# Reading a minibinder interface, mutation by mutation

The starting design is a 78-residue helical minibinder that rests its first two helices against the galactitol transporter subunit IIB of a Chloroflexota phosphotransferase system (PTS).

Target sequence, possibly one domain of the protein: MYKVKIIVVCGSGVAMAMHAAFKLREALEKEKLYVHIDGTGNNELASRIGSYDMVVSNAQVTVKTDKPVFSAIPLITGVGEKELLAQIVAKVKEIQEAKNGAK

Starting design: PSAREYFMYVLHRFVEDIRKIYKVSPERGLEFLEKFAQRANDLYRRVFEKGEVKDRDIEDFLEEMEKEAKKIMAEENN

The two are predicted to dock like this:
Amino acid sequence: MYKVKIIVVCGSGVAMAMHAAFKLREALEKEKLYVHIDGTGNNELASRIGSYDMVVSNAQVTVKTDKPVFSAIPLITGVGEKELLAQIVAKVKEIQEAKNGAK
Amino acid sequence: PSAREYFMYVLHRFVEDIRKIYKVSPERGLEFLEKFAQRANDLYRRVFEKGEVKDRDIEDFLEEMEKEAKKIMAEENN
């Protein structure tokens, strides 16, 4: 079973990125989705994005990418969090199915 | 509780306070985040990377952060 790899970026710093990553992991595991999640600072995204399937960021992602990018702001503020989590769950399932089925 | 466990509790409190303030004033919620974010990052590094944290520094962060959140909520509920 392919494990989807998620990088969480927070412009406010590593502490908030790690908290957001923890909350996201809990929500995905409730859906029985087991993923690899790392948190990082904004300056490191460009060099690290190639190793991940998806970006969740509370800062503007200036790196050109065709990978899914979701806002982390609802994870911090709570506003729109349920809708965000539903979108991320759906995308994780889609990527996992594509990786398992394609190869 | 270990310093790591206590800091994670304090970080959770910080996020919950951001959420409460943001609900009544998005502008003030983001200002509150920005006011305390750097101290949270410095404490995170000291607790998890360096092991050079005093319990007092975590307590001071919590006390100052909670006092500010309480002040903001009192002003917004007036």

On binder helix 1, Leu11, Phe14 and Val15 cover the target's Ala15, Met16 and His19, while Ile18, Arg19 and Tyr22 meet the target's stretch from Leu75 to Glu81. On helix 2, Leu33 touches target Met16, Asn41 hydrogen-bonds to the target backbone at Ser12, Val14 and Ala15, and Tyr44 lies against target Val14, Ala15 and Met18.

All structures and outcomes here come from computer prediction, not from laboratory measurement. Each design mutates the template, meaning the best design so far, and is compared with it. Residues belong to the binder unless marked as the target's.

## 1. N41Q

Is predicted binding stronger or weaker with N41Q?

Result: Weaker, so the template stays.

Asn41 hydrogen-bonds to the target backbone at Ser12, Val14 and Ala15 and touches target Gly13. With Gln41, the binder cannot be placed reliably. Glutamine keeps the amide but is one carbon longer, which suggests that this site needs an exact reach.

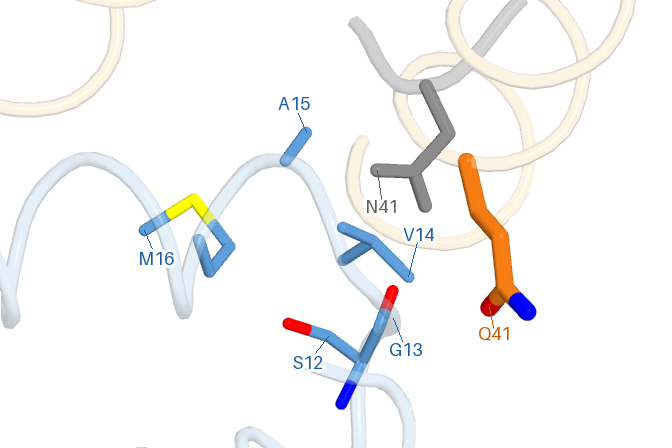
N41Q beside target residues Ser12 to Met16, with the old side chain gray, the new one orange and the target's residues blue. Here and below, any dashes link polar atoms that lie close in one sampled model; some don't hold up in repeat predictions, and the text doesn't count them.

## 2. R19K, S25N

Would R19K and S25N leave predicted binding unaffected?

Result: No, it rises, and this design becomes the template.

Lys19 gives up arginine's hydrogen bonds to the backbone of target Leu75 and Ile76. It keeps the salt bridge to target Glu81 and lies along target Ile76, Thr77 and Gly78. Loop position 25 makes no lasting contact either way. The slimmer lysine may fit better, but the two mutations are not tested separately.

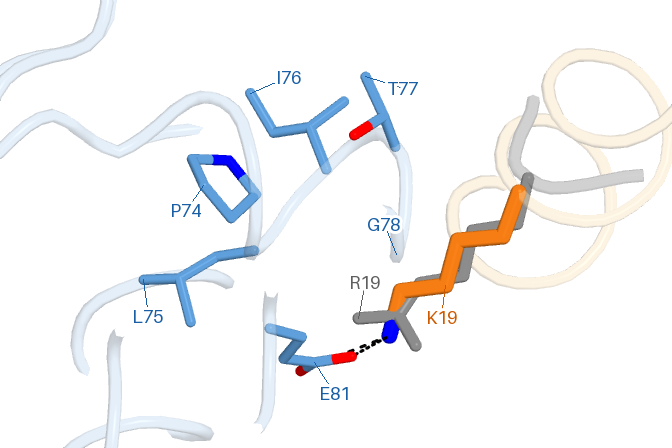
R19K beside target residues Pro74 to Gly78 and Glu81.

## 3. P1Q, K20E, A37N

P1Q, K20E and A37N: good idea or bad idea for binding?

Result: Bad idea. Predicted binding drops sharply, and the template stays.

Pro1 and Lys20 have no regular contact with the target, and Ala37 only grazes target Ser12. The mutant's placement is uncertain, and such sparse contacts do not explain the loss.

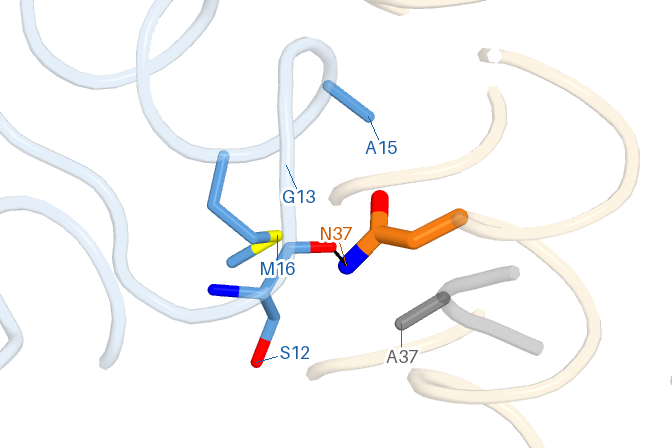
A37N near target Ser12, Gly13, Ala15 and Met16.

## 4. K19R, Q38R, N41D, E68L

Are K19R, Q38R, N41D and E68L an upgrade or a downgrade?

Result: A downgrade in predicted binding, so none is kept.

No dependable binding arrangement emerges. Gln38 and Glu68 lie outside the interface, whereas Lys19 holds the salt bridge and Asn41 grips the target backbone. Aspartate matches asparagine in size but lacks its hydrogen-bond donor and adds a negative charge. That could matter, though any of these mutations may contribute.

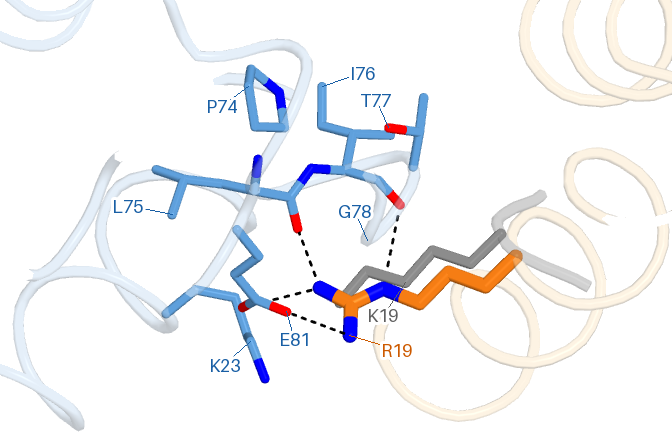
K19R among target Lys23, Pro74 to Gly78 and Glu81.

## 5. H12T, A37N, K54P

Which word fits predicted binding with H12T, A37N and K54P: stronger or weaker?

Result: Stronger, and all three enter the template.

His12 skims target His19 and Lys23, while the smaller Thr12 skims only His19. Asn37 turns alanine's faint contact with target Ser12 into a backbone hydrogen bond, and Asn41 gains side contact with target Val14. Loop position 54 stays clear of the target. The new bond may help, but A37N also appears in design 3, so its companions evidently matter.

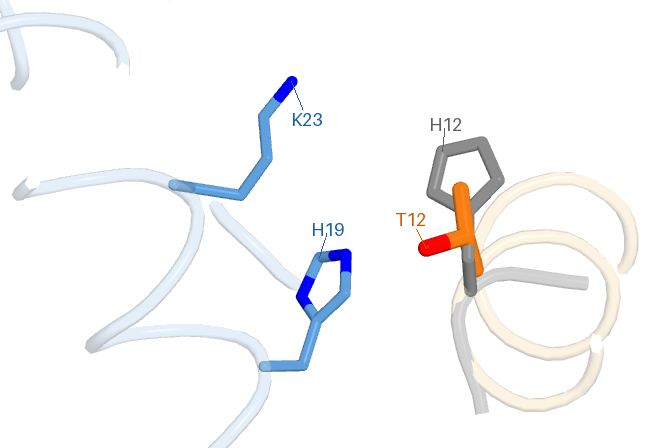
H12T near target His19 and Lys23.

## 6. I58L

Is it true that I58L makes no difference to predicted binding?

Result: No, it rises greatly, giving a new template.

Neither isoleucine nor leucine at this helix 3 position engages the target. Elsewhere, however, Met8 and Phe48 both come to rest against target Met18. Leucine suits helices better than the beta-branched isoleucine, and it may settle the bundle so that these nonpolar side chains reach the methionine.

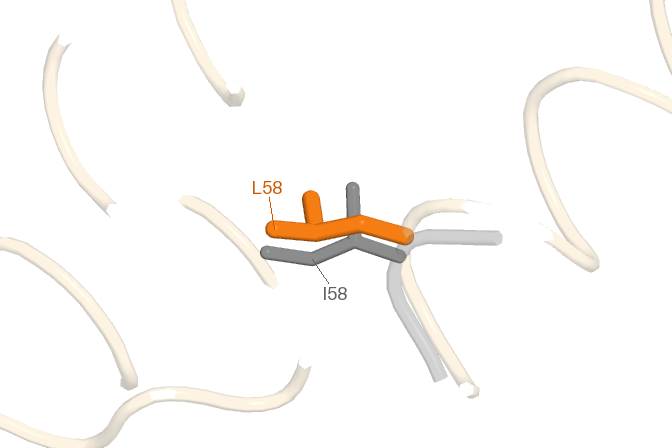
I58L, with no target residue close enough to be drawn.

## 7. F14W, K19R

Is combining F14W with K19R a good idea or a bad one?

Result: A bad one. Predicted binding falls steeply, and the template stands.

Trp14 touches target Met16, as Phe14 does. Arg19 keeps the salt bridge and regains hydrogen bonds to the backbone of target Leu75 and Ile76, but its positive charge comes close to target Lys23. Ile18 also loses target Ile76. Charge repulsion or the bulkier ring could outweigh the added bonds.

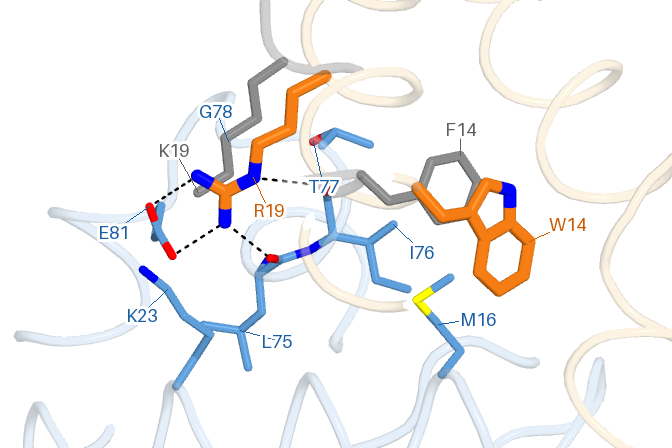
K19R and F14W with target Met16, Lys23, Leu75 to Gly78 and Glu81.

## 8. F14W, A40S

For binding, is F14W with A40S an upgrade or a downgrade?

Result: A large predicted downgrade, and neither is kept.

The contacts do not reveal why: position 14 still meets target Met16, and Ser40 brushes target Ala15 just as alanine does. Since designs 7 and 8 share F14W, tryptophan may be too large here, although it is never tested alone.

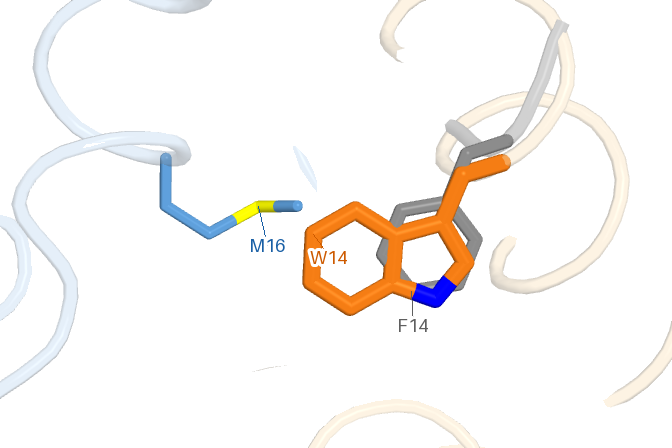
F14W beside target Met16.

## 9. L11M, K19P, Y22A, N37D

Do L11M, K19P, Y22A and N37D make predicted binding stronger or weaker?

Result: Much weaker, so the template is unchanged.

The model cannot settle on where this mutant sits. In the template, Leu11 covers target Ala15 and His19, Tyr22 covers target Thr77 and Val79, and Asn37 now only brushes target Ser12, Gly13 and Met16. Proline removes the charge that pairs with target Glu81 and tends to kink helices, while alanine removes tyrosine's ring. Together they probably undermine this end of helix 1.

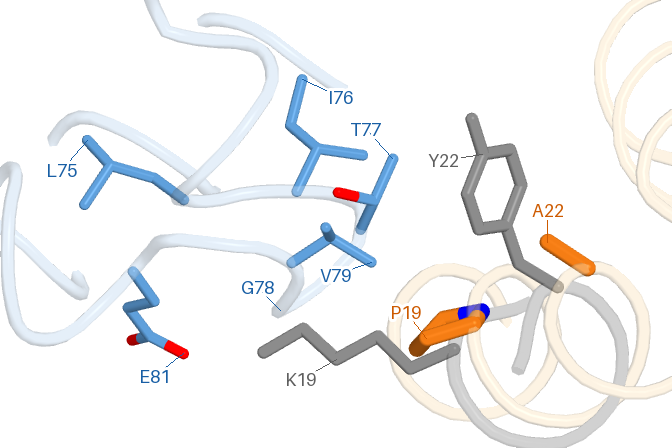
K19P and Y22A with target Leu75 to Val79 and Glu81.

## 10. L33V, A40E, Y44D, F48S

Would predicted binding be unaffected by L33V, A40E, Y44D and F48S?

Result: No, it drops heavily, and the template stays.

Leu33 normally meets target Met16, Ala40 sits just beside target Ala15, Tyr44 covers target Val14 and Met18, and Phe48 also reaches that methionine. The mutant has no trustworthy placement. A likely reason is that helix 2 now offers shorter, polar or charged groups to a nonpolar surface.

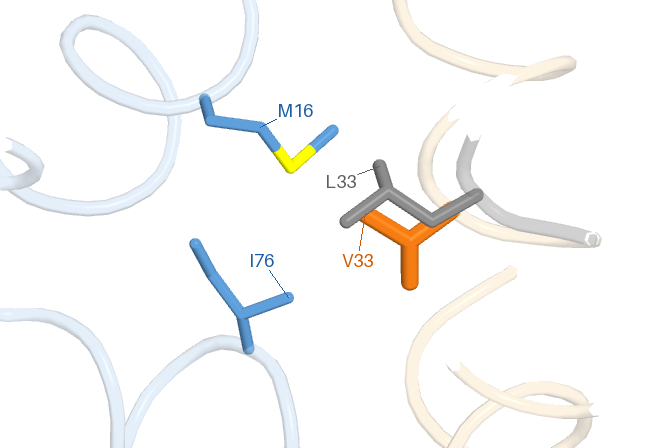
L33V near target Met16 and Ile76, with the mutant overlaid on the template's pose.

## 11. K20E, F48V, M65V, E68D

How about K20E, F48V, M65V and E68D: good idea or bad?

Result: Good idea. Predicted affinity rises, and this becomes the template.

Positions 20, 65 and 68 remain outside the interface. Val48 keeps phenylalanine's contact with target Met18, Phe7 joins it there, and Leu11 shifts from target His19 to the same methionine. Lys19 also moves near target Lys23, a like charge. Closer nonpolar enclosure of target Met18 may explain the gain, but no single mutation can be credited.

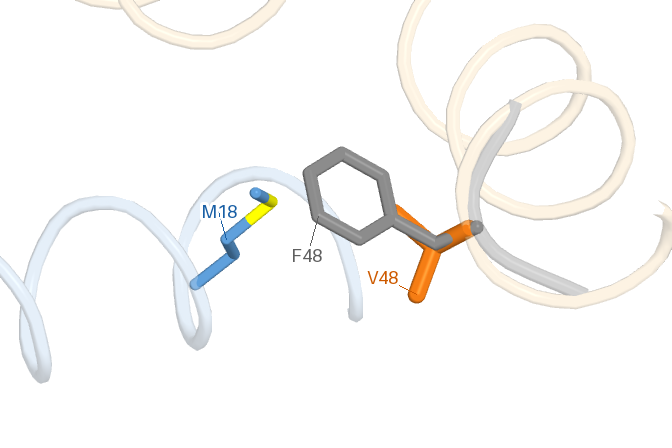
F48V beside target Met18.

## 12. K19H, Y22Q, L33V, N41F

Do K19H, Y22Q, L33V and N41F amount to an upgrade or a downgrade?

Result: A steep downgrade in predicted binding, and the template holds.

The binder's position becomes uncertain. Histidine is a shorter, mostly neutral partner for target Glu81, glutamine offers no ring to target Thr77 and Val79, and valine has less reach toward target Met16. Phenylalanine's side chain cannot reproduce Asn41's hydrogen bonds. Any of these changes could be costly.

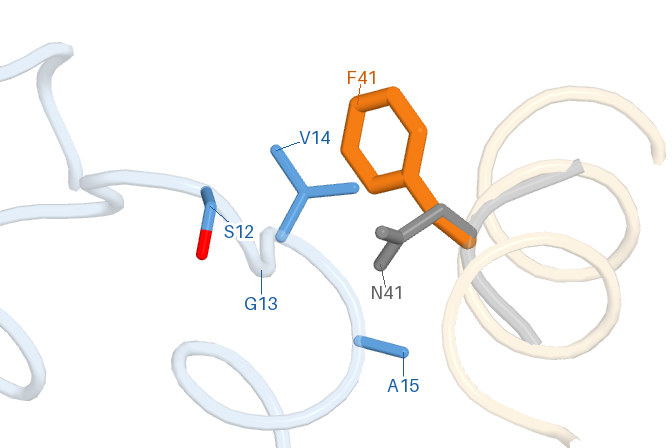
N41F near target Ser12 to Ala15, with the mutant overlaid on the template's pose.

## 13. F7L, V15E, I18V, Y44H

With F7L, V15E, I18V and Y44H, is predicted binding stronger or weaker?

Result: Far weaker, so none is carried forward.

No convincing complex is predicted. In the template, Val15 nestles among target Met16, His19 and Ile76, where a glutamate's charge would probably be hard to bury. The other mutations shrink Ile18, which meets target Ile76, and Phe7 and Tyr44, which flank target Met18.

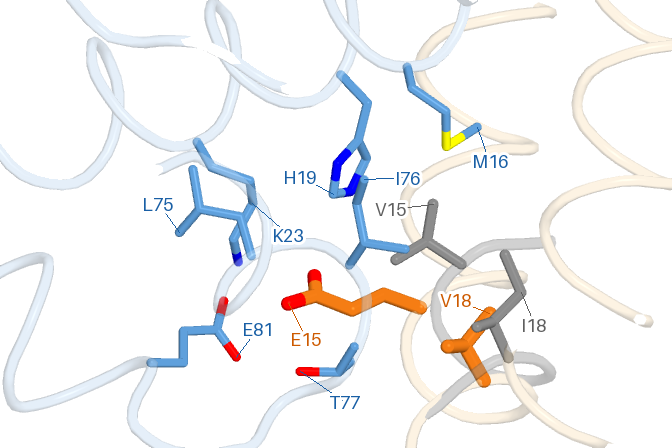
V15E and I18V among target Met16, His19, Lys23, Leu75 to Thr77 and Glu81, with the mutant overlaid on the template's pose.

## 14. K19R, N41D

Is it true that K19R with N41D leaves predicted binding as it is?

Result: No, it falls a long way, and the template remains.

Arg19 again bonds to the backbone of target Leu75 and Ile76, keeping both the salt bridge and the nearness to target Lys23. Asp41 still bonds to the backbone of target Val14 and Ala15 but loses target Ser12. Phe7, Leu11 and Val48 all leave target Met18, with Leu11 moving to target Met16 and His19. The pair seems to shift the binder off its nonpolar patch.

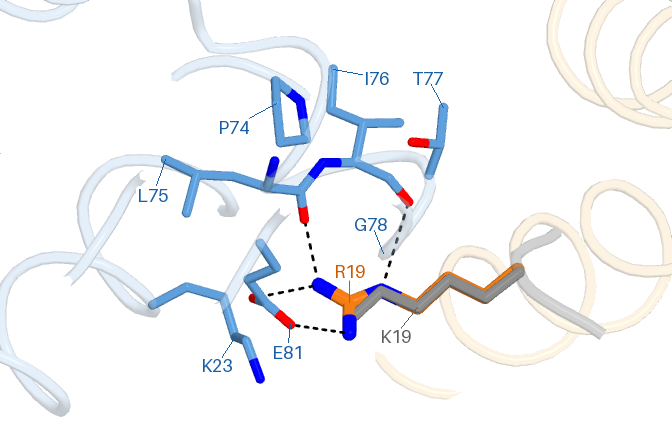
K19R beside target Lys23, Pro74 to Gly78 and Glu81.

## 15. R39I, R45Y, V53I

Good idea or bad idea for binding: R39I, R45Y and V53I?

Result: Neither, really. Predicted binding holds about steady, and the template stays.

None of these positions engages the target before or after mutation. Lys19 is no longer close to target Lys23, but that brings no clear benefit, suggesting the repulsion is minor here.

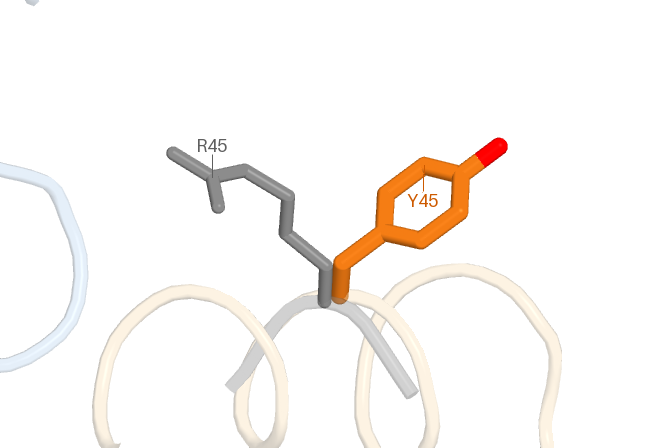
R45Y, with no target residue near enough to be drawn.

## 16. Y44A, V48F, D60E

Is the design with Y44A, V48F and D60E an upgrade or a downgrade?

Result: Neither; it is a sideways move in predicted binding, and the template is retained.

Ala44 touches target Ala15 in place of tyrosine's contacts with target Val14 and Met18. Phe48 loses valine's contact with that methionine, and Leu11 swings from it to target His19. Position 60 stays off the interface. The contacts do not explain why these losses cost so little, but Tyr44 appears dispensable in this combination.

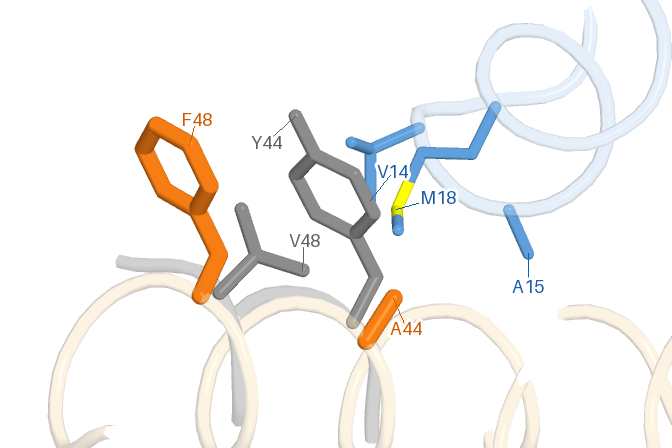
Y44A and V48F beside target Val14, Ala15 and Met18.

## The best design and what the target wants

Design 11 is the best overall, with a confidently modelled interface and far stronger predicted binding than the start. It carries H12T, R19K, K20E, S25N, A37N, F48V, K54P, I58L, M65V and E68D.

Final sequence: PSAREYFMYVLTRFVEDIKEIYKVNPERGLEFLEKFNQRANDLYRRVVEKGEVPDRDLEDFLEEVEKDAKKIMAEENN

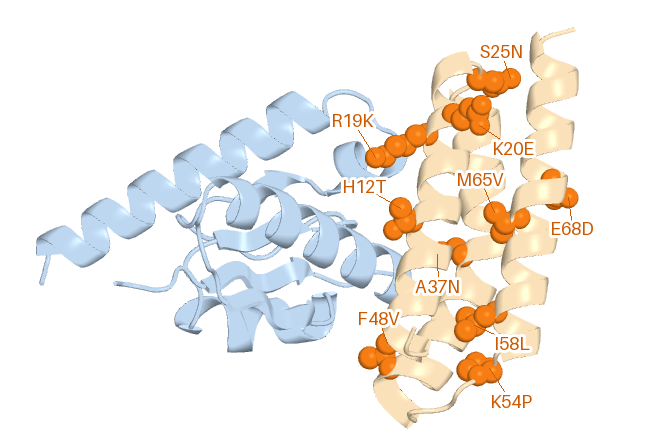
The whole final complex, with the target pale blue, the binder pale orange and the side chains that differ from the start as orange spheres.

The predictions favor a mostly nonpolar face. Phe7, Met8, Leu11, Tyr44 and Val48 surround target Met18, although positions 44 and 48 allow some variation. Phe14, Val15 and Leu33 cover target Met16, and Val15, Ile18 and Tyr22 extend the face to target Ile76, Thr77 and Val79. Behind the interface, leucine at 58 is the one mutation shown to improve the prediction on its own.

Two polar positions complete the fit. Position 41 favors asparagine, whose short amide bonds to the target backbone at Ser12, Val14 and Ala15. Position 19 appears to favor lysine, paired with target Glu81, though arginine is never compared with it in isolation.

The predictions argue against lengthening Asn41 to glutamine. On the less certain evidence of combined mutations, they also disfavor other replacements at 41, tryptophan at 14, proline at 19, loss of the ring at 22, and acidic side chains on the nonpolar face at 15, 40 or 44.